# Mutations in a minibinder against a DUF3301 protein

The target is a DUF3301 domain-containing protein from Alphaproteobacteria.

Target sequence: MELTAIGVLLGIGWVWYASMKAREKCHDTARDLCERMGVQLVDDTVSLSHLGIQRNGEGRLVFRRVYEFRYLDAEWILRDGTIILVGYTLESCLVHGQGAYH

Starting binder sequence: NPVPPEEDAEGNIPYVLLLDGELFRVPESEVDKAPEKVRRSIDKIERAKNGEDDAEFYIDVKGAPPPAEFLIIFLLFFLIFFHNN

Folding the sequences together gives this model.
């Protein structure tokens, strides 16, 4: 029966799409934050640190993705930032450093 | 313009939090005085960095390349799919 093979291929395709969508959302978020702070996002440093499962507001299980990225602040110090996605929705993003004029 | 050195010399390195599309700047020494929403979010993110968050199940994939991420998510896909059905 070839139906099972078709289901597996569709599953693989969906997982690939979901992973690319989440990574793109994370990259856009990191870029936006760095632009607001007036700092430079270090290219291709966005990486998945933790992957989990949690329930969303509708009670369905969704992926919880924790990404980390690096940026150069105004003093040229390499610093870390953290982004948490629940499903494809940004939950929060935190950096620790001096990036913006006050 | 940079932050004045005297303020940095006091160890007031700010946390910069992006929450609900808003950017919050909270000096490290004044986190206790920050709004509850901000304090909880900072604590939550710091715990998530250490793998101590509220997820029902999670895997530490630190530094994993995209193909490894794909395989792990593929395996978890069936768990979520079957659980939700």
């Amino acid at each position: 029966m070839e139906l099972t093979a078709i289901g597996v291929l569709l599953g693989i395709g969906w997982v690939w799409y979901a992973s690319m969508k989440a990574r793109e959302k994370c990259h856009d978020t990191a870029r936006d934050l760095c632009e607001r702070m007036g700092v430079q996002l270090v290219d291709d440093t966005v990486s998945l640190s933790h992957l989990g499962i949690q329930r969303n507001g509708e009670g369905r299980l969704v992926f919880r993705r924790v990404y980390e990225f690096r940026y150069l602040d105004a003093e040229w110090i390499l610093r870390d930032g953290t982004i948490i996605l629940v499903g494809y929705t940004l939950e929060s993003c935190l950096v620790h450093g001096q990036g913006a004029y006050h | 313009n940079p932050v004045p050195p005297e303020e940095d010399a006091e160890g007031n390195i700010p946390y910069v939090l992006l929450l609900d599309g808003e950017l919050f700047r909270v000096p490290e020494s004044e986190v206790d005085k920050a709004p509850e929403k901000v304090r909880r979010s900072i604590d939550k993110i710091e715990r998530a960095k250490n793998g101590e968050d509220d997820a029902e199940f999670y895997i530490d994939v630190k530094g994993a390349p995209p193909p490894a991420e794909f395989l792990i998510i593929f395996l978890l896909f069936f768990l979520i799919f079957f659980h939700n059905n």

All structures and binding effects described here are computational predictions, not measurements.

## 1. I to H at position 73

I73, in the binder's third helix, packs against target V15, L51 and F63. Under this mutation, predicted binding is better, and H73 is carried forward. Histidine keeps those contacts and adds a hydrogen bond to target R65. The site probably suits a side chain that can both pack and engage a polar neighbour.

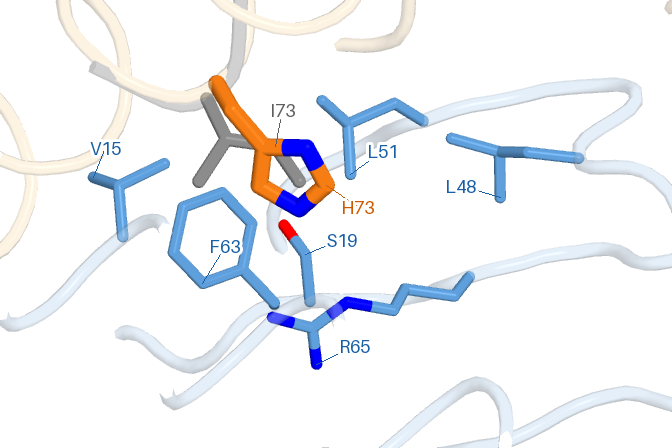
Position 73 changes from I (gray) to H (orange) among target V15, S19, L51, F63 and R65 (blue). The close-ups each come from a single predicted structure, whose polar contacts are dashed; the text goes by what most predictions agree on, which may be fewer bonds.

## 2. K to N at position 44

K44, in the binder's second helix, forms a salt bridge with target E91 but lies near the like-charged R64. Next to the best design so far, the mutant is predicted to bind about equally well, and K44 stays. Asparagine hydrogen-bonds to E91, and relief from repulsion may offset the lost salt bridge.

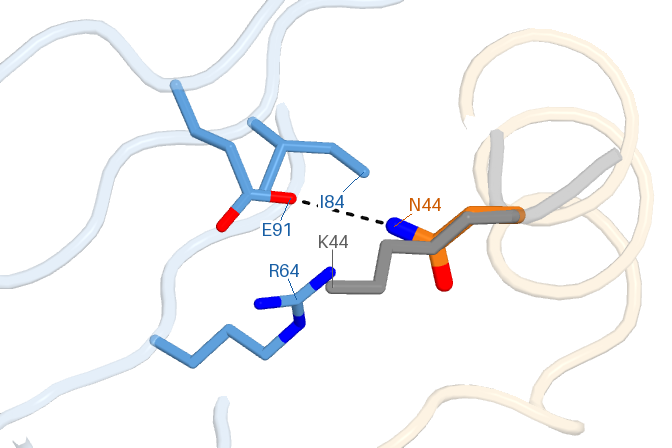
K to N at position 44, with target R64, I84 and E91.

## 3. Y to L at position 15 and E to Q at position 56

Y15, in the binder's first strand, rests on target L94 and H96. E56, in its third strand, packs along target I53 to R55 and forms a salt bridge with R55. After both mutations, the binder is expected to bind more loosely, and neither is kept. L15 no longer reaches L94, neutral Q56 retains only its backbone bond to I53, and binder P14 loses its backbone bond to target G97. Either mutation could be responsible.

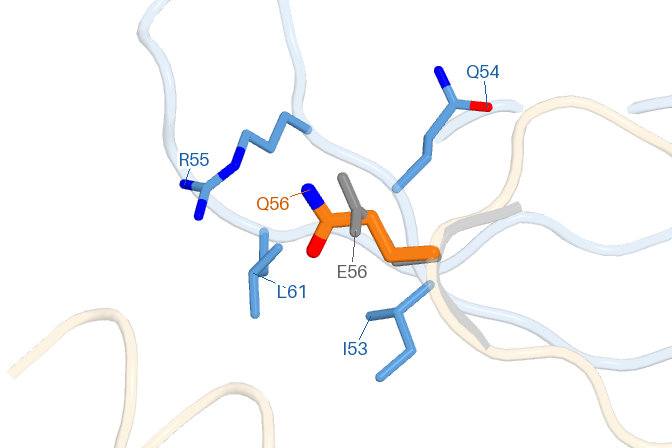
E to Q at position 56, with target I53, Q54, R55 and L61.

## 4. F to I at position 57

F57, in the binder's third strand, meets the target only through backbone hydrogen bonding with I53. Under this mutation, modelled binding is far better, and I57 is carried forward. It keeps the backbone pairing and also packs against target I53. Its branched shape, which favors strands, probably fits this neighbour more closely than a flat ring.

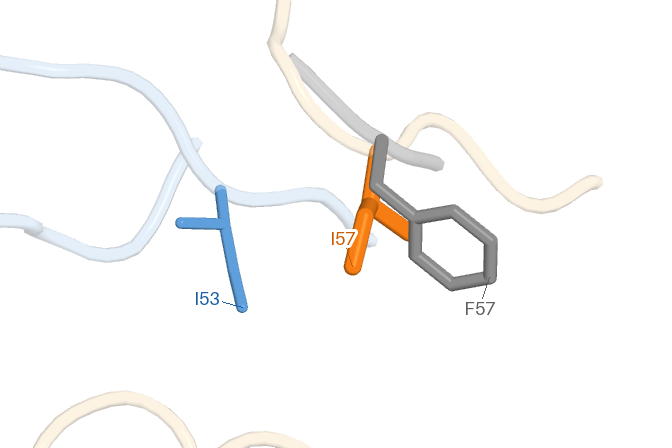
F to I at position 57, beside target I53.

## 5. I to W at position 57

Binder I57 now meets target I53 through both backbone and side chain. Compared with the best design so far, the tryptophan mutant is predicted to bind far worse, so I57 stays. W57 retains both interactions, but binder Y58 loses target V66 and binder E46 loses target L94. The bulky ring may disturb the surrounding fit.

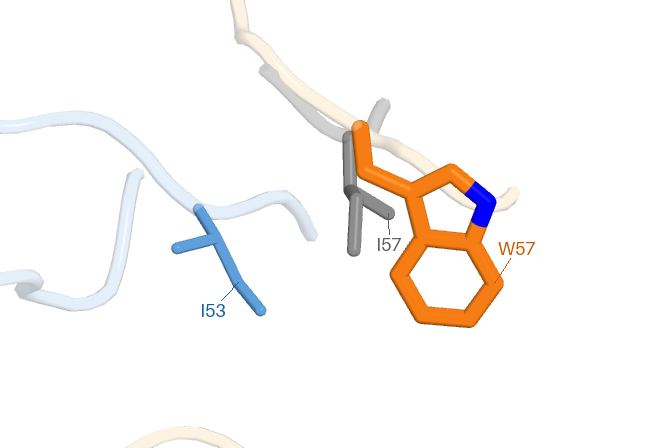
I to W at position 57, beside target I53.

## 6. P to L at position 14 and V to F at position 16

In the binder's first strand, P14 packs on target G97 and Q98, and V16 on M37 and V95. After these mutations, the computed binding is looser, and the pair is dropped. F16 extends to target G99, but L14 keeps only its backbone bond to G97, and binder I13 loses a hydrogen bond to target H96. The losses around position 14 may outweigh the added contact.

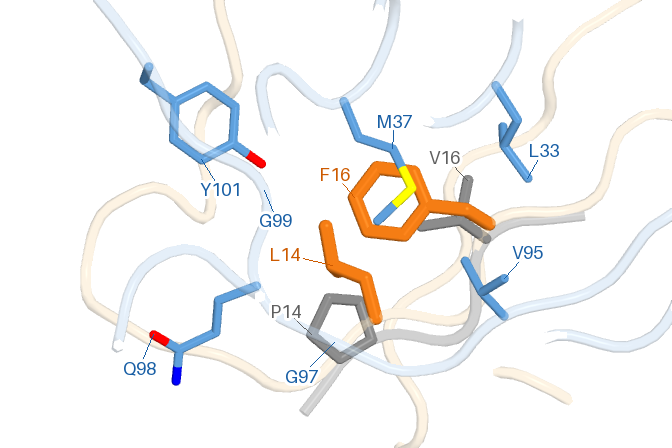
P to L at position 14 and V to F at position 16, with target M37, V95, G97, Q98 and G99.

## 7. L to D at position 79 and I to F at position 80

In the binder's third helix, L79 grazes target I53 and L61, while I80 sits against I53, L61, V62 and F63. Under these mutations, predicted binding is far worse, and both are discarded. D79 makes no lasting contact, and F80 reaches only I53. A charge beside this hydrophobic patch, a poorly fitting ring, or both could be the cause.

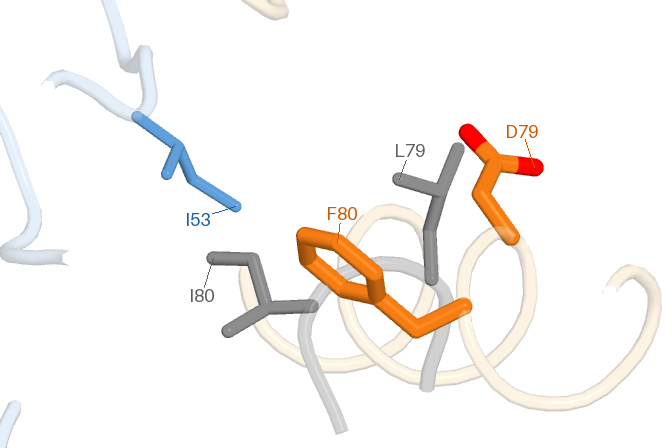
L to D at position 79 and I to F at position 80 near target I53, with the old binder overlaid on the new pose.

## 8. E to S at position 28

E28, in a binder loop, only brushes target H96. Next to the best design so far, this mutant is predicted to bind worse, and it is not kept. S28 gains a hydrogen bond to H96, while binder H73 loses one it had made to target S19. The local contacts do not explain the decline.

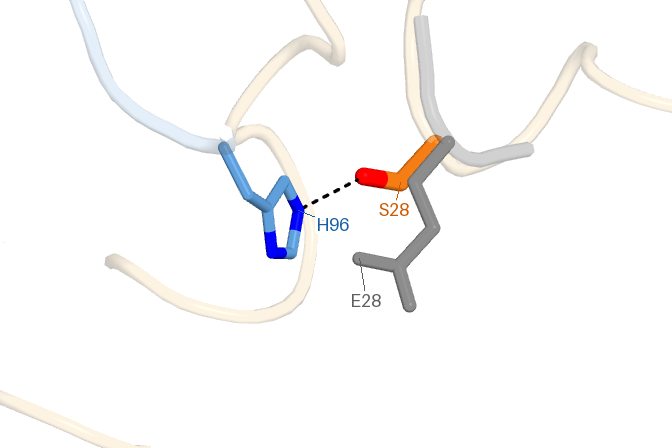
E to S at position 28, beside target H96.

## 9. Y to F at position 15 and I to V at position 57

Binder Y15 lies against target L94 and H96, and binder I57 against target I53. After both mutations, the binder is expected to bind more loosely, so Y15 and I57 remain. The new residues keep the same partners. The missing hydroxyl or methyl group may matter, but their effects cannot be separated here.

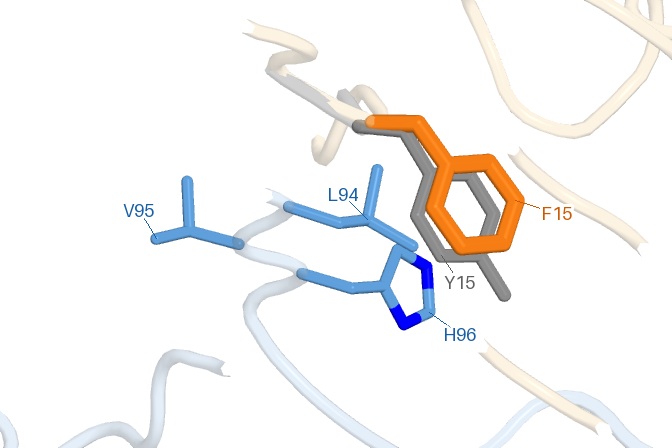
Y to F at position 15, with target L94, V95 and H96.

## 10. F to M at position 70

F70, in the binder's third helix, packs on target helix residues I12, V15 and W16. Under this mutation, predicted binding is essentially unaffected, and F70 stays. M70 loses I12 but keeps V15 and W16, suggesting that a flexible hydrophobic chain can stand in for the ring.

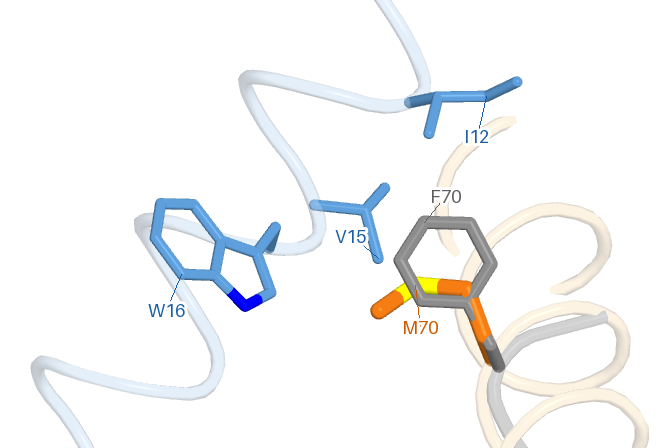
F to M at position 70, with target I12, V15 and W16.

## 11. E to Y at position 69 and I to V at position 72

In the same binder helix, E69 packs on target L48, and I72 lightly touches L51. Relative to the best design so far, the double mutant is modelled to bind worse and is set aside. Y69 has no stable partner, while V72 still skims L51. Binder F74 and F77 lose target I12 and V15, respectively, so the helix may sit less snugly.

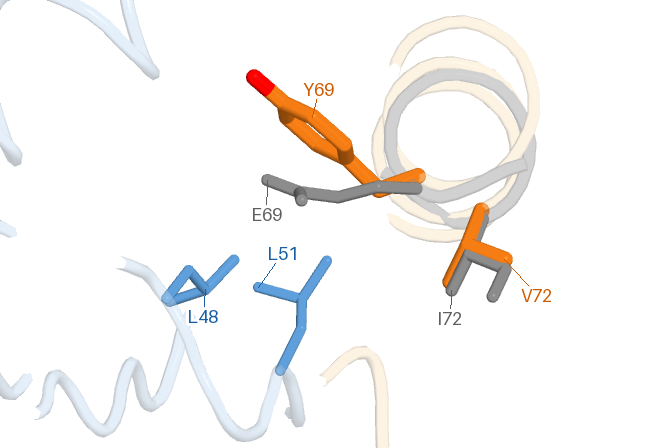
E to Y at position 69 and I to V at position 72, with target L48 and L51.

## 12. V to F at position 16 and E to D at position 28

Binder V16 packs on target M37 and V95 and pairs with the V95 backbone, while binder E28 has only marginal contact with target H96. After these mutations, the binder is predicted to bind tighter, and both are carried forward. F16 adds target G99, D28 hydrogen-bonds to H96, and binder L23 gains packing on target L33. Fuller packing and the new bond may both help, but neither mutation is tested alone.

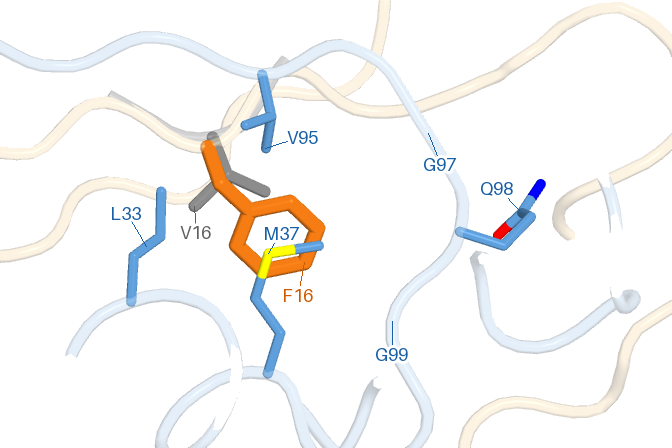
V to F at position 16, with target L33, M37, V95 and G99.

## 13. L to M at position 79

Binder L79 now packs on target I53. Under this mutation, computed binding is about the same, and L79 stays. M79 makes only glancing contact with target I53 and L61, which suggests that close packing at this position contributes little.

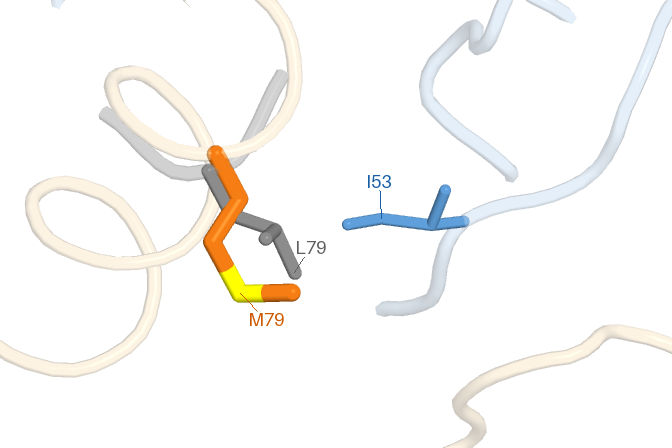
L to M at position 79, beside target I53.

## 14. V to G at position 61

V61, in the loop after the binder's third strand, packs on target L48, S49 and H50 and pairs with the S49 backbone. Next to the best design so far, the mutant is predicted to bind far worse, so V61 stays. G61 holds no steady contact, and binder I57, Y58 and K62 also lose packing. Glycine removes the side chain and adds flexibility, probably loosening the whole segment.

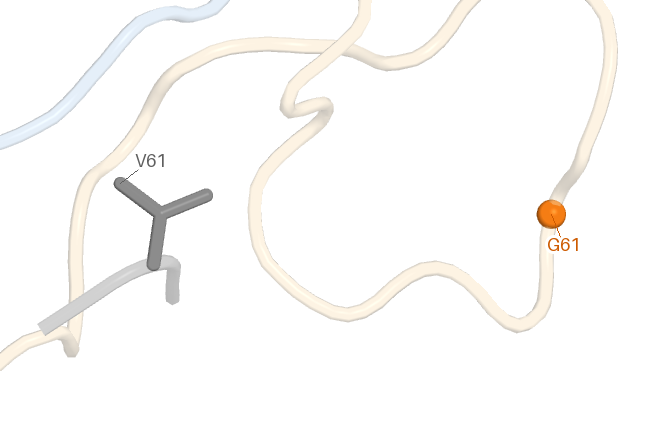
V to G at position 61, with the old binder overlaid on the new pose and no target residue near enough to draw.

## 15. V to T at position 3 and F to Y at position 16

V3, near the binder's N terminus, has no lasting target contact, while binder F16 packs on target M37, V95 and G99. After both mutations, the binder is expected to bind as before, and neither is adopted. T3 also lacks a partner, and Y16 keeps the contacts of F16, so the site appears to tolerate a hydroxyl on the ring.

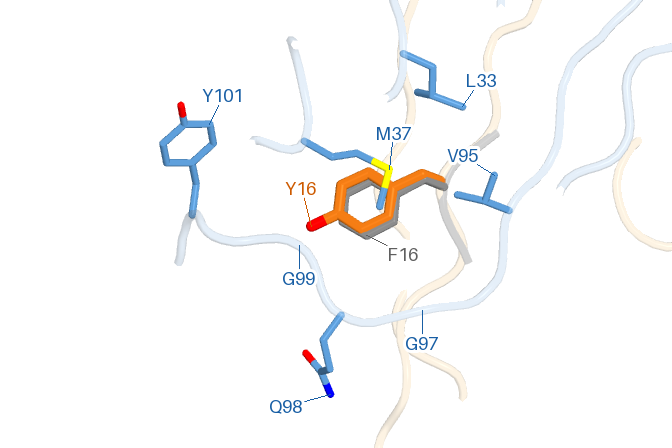
F to Y at position 16, with target M37, V95, G99 and Y101.

## 16. P to L at position 14

Binder P14 packs on target G97 and Q98 and pairs with the G97 backbone. Under this mutation alone, predicted binding is worse, and P14 stays. As in mutant 6, L14 loses the packing and binder I13 loses its hydrogen bond to target H96. Proline's rigid ring probably shapes the start of the strand to fit this target loop.

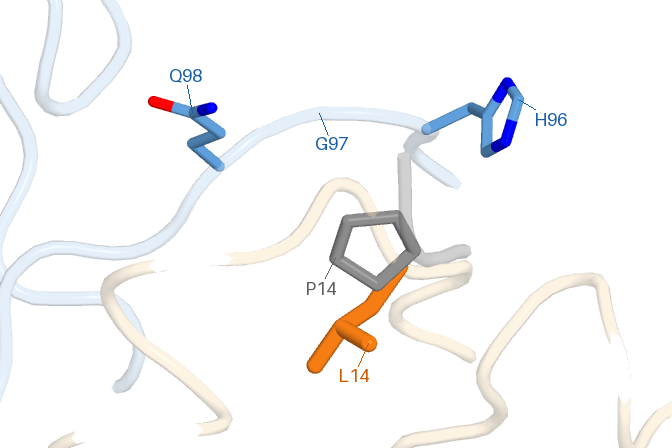
P to L at position 14, with target H96, G97 and Q98.

## 17. L to Y at position 17

L17, in the binder's first strand, packs on target L94. Against the best design so far, the mutant is modelled to bind far worse and is discarded. Y17 still touches L94, but binder E46 loses that residue and binder L23 loses target L33. The larger ring may crowd the place where the binder's strand and second helix meet the target.

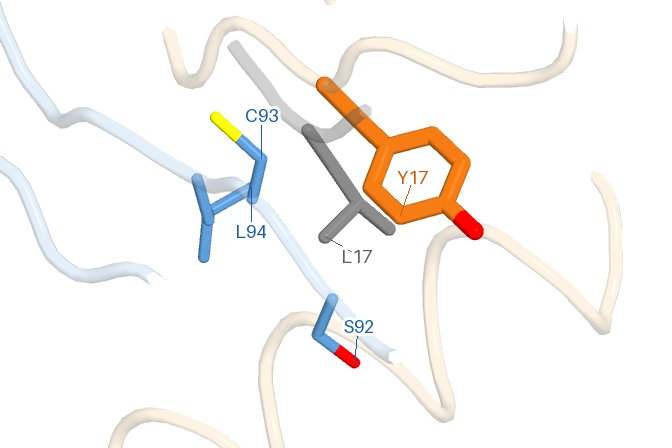
L to Y at position 17, with target S92, C93 and L94.

## 18. D to E at position 60

D60, in the binder's third strand, rests on target H50. After this mutation, the binder is predicted to bind much as before, and D60 stays. E60 keeps the H50 contact, so the length of the acidic side chain seems to matter little.

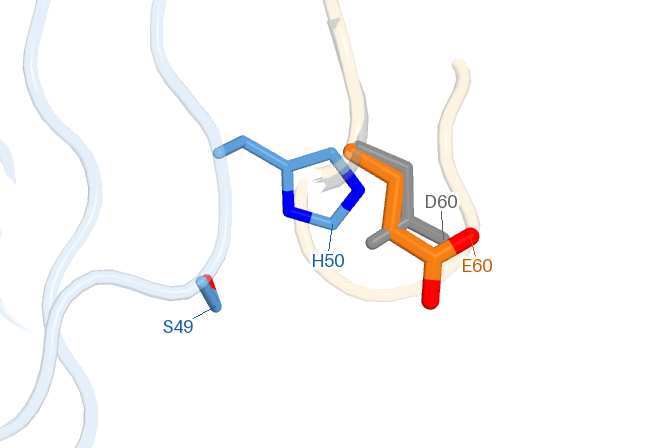
D to E at position 60, with target S49 and H50.

## 19. L to H at position 23 and H to Q at position 73

L23, in the binder's second strand, packs on target L33 and R36. Binder H73 packs on target V15, S19, L51 and F63 and hydrogen-bonds to S19 and R65. Under these mutations, predicted binding is far worse, and neither is kept. H23 gains a hydrogen bond to R36 but loses L33, while Q73 retains only L51. The losses at position 73 suggest that polarity cannot replace the ring, though H23 may share the blame.

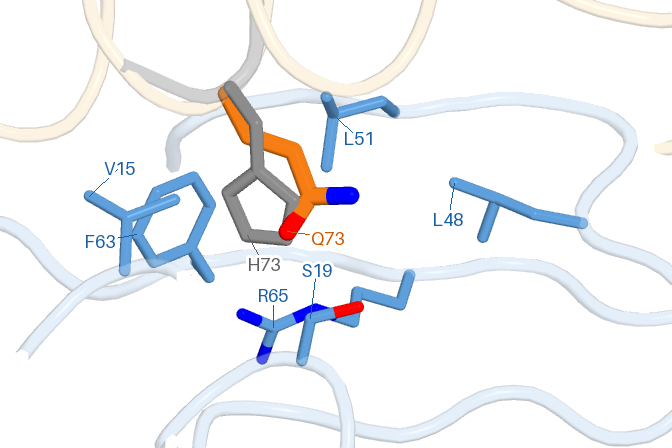
H to Q at position 73, with target V15, S19, L51, F63 and R65.

## The final design and what the target favors

Mutant 12 is the best overall, with a confidently modelled interface and far better predicted binding than the start. It carries V to F at position 16, E to D at position 28, F to I at position 57 and I to H at position 73.

Final binder sequence: NPVPPEEDAEGNIPYFLLLDGELFRVPDSEVDKAPEKVRRSIDKIERAKNGEDDAEIYIDVKGAPPPAEFLIHFLLFFLIFFHNN

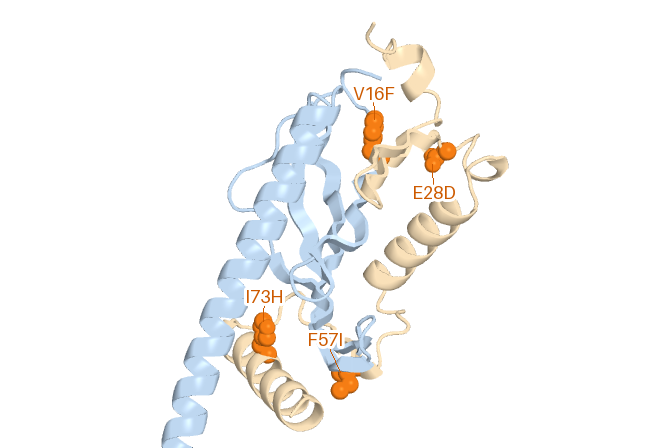
The final complex, with the target in pale blue, the binder in pale orange and the mutated side chains as orange spheres.

The predictions favor a binder that pairs with the target's backbone along two strand edges and packs a largely hydrophobic helix against it. Along target C93 to G97, they favor binder P14, Y15 and a leucine-sized residue at position 17. An aromatic F or Y at position 16 is favored in combination with D28. Along target S49 to I53, they favor isoleucine at binder position 57 and valine at 61, with E56 facing target R55.

In the binder's helix, the models favor histidine at position 73, which packs on target V15, L51 and F63 while hydrogen-bonding to S19 and R65. They also support keeping I80 in the patch around target I53, L61 and F63. Binder positions 44, 60, 70 and 79 tolerate modest substitutions.

The predictions argue against large rings at binder positions 17 and 57, glycine at 61, leucine at 14, and aspartate at 79 combined with phenylalanine at 80. They do not reliably reward an extra contact or hydrogen bond, especially when existing interactions are lost elsewhere.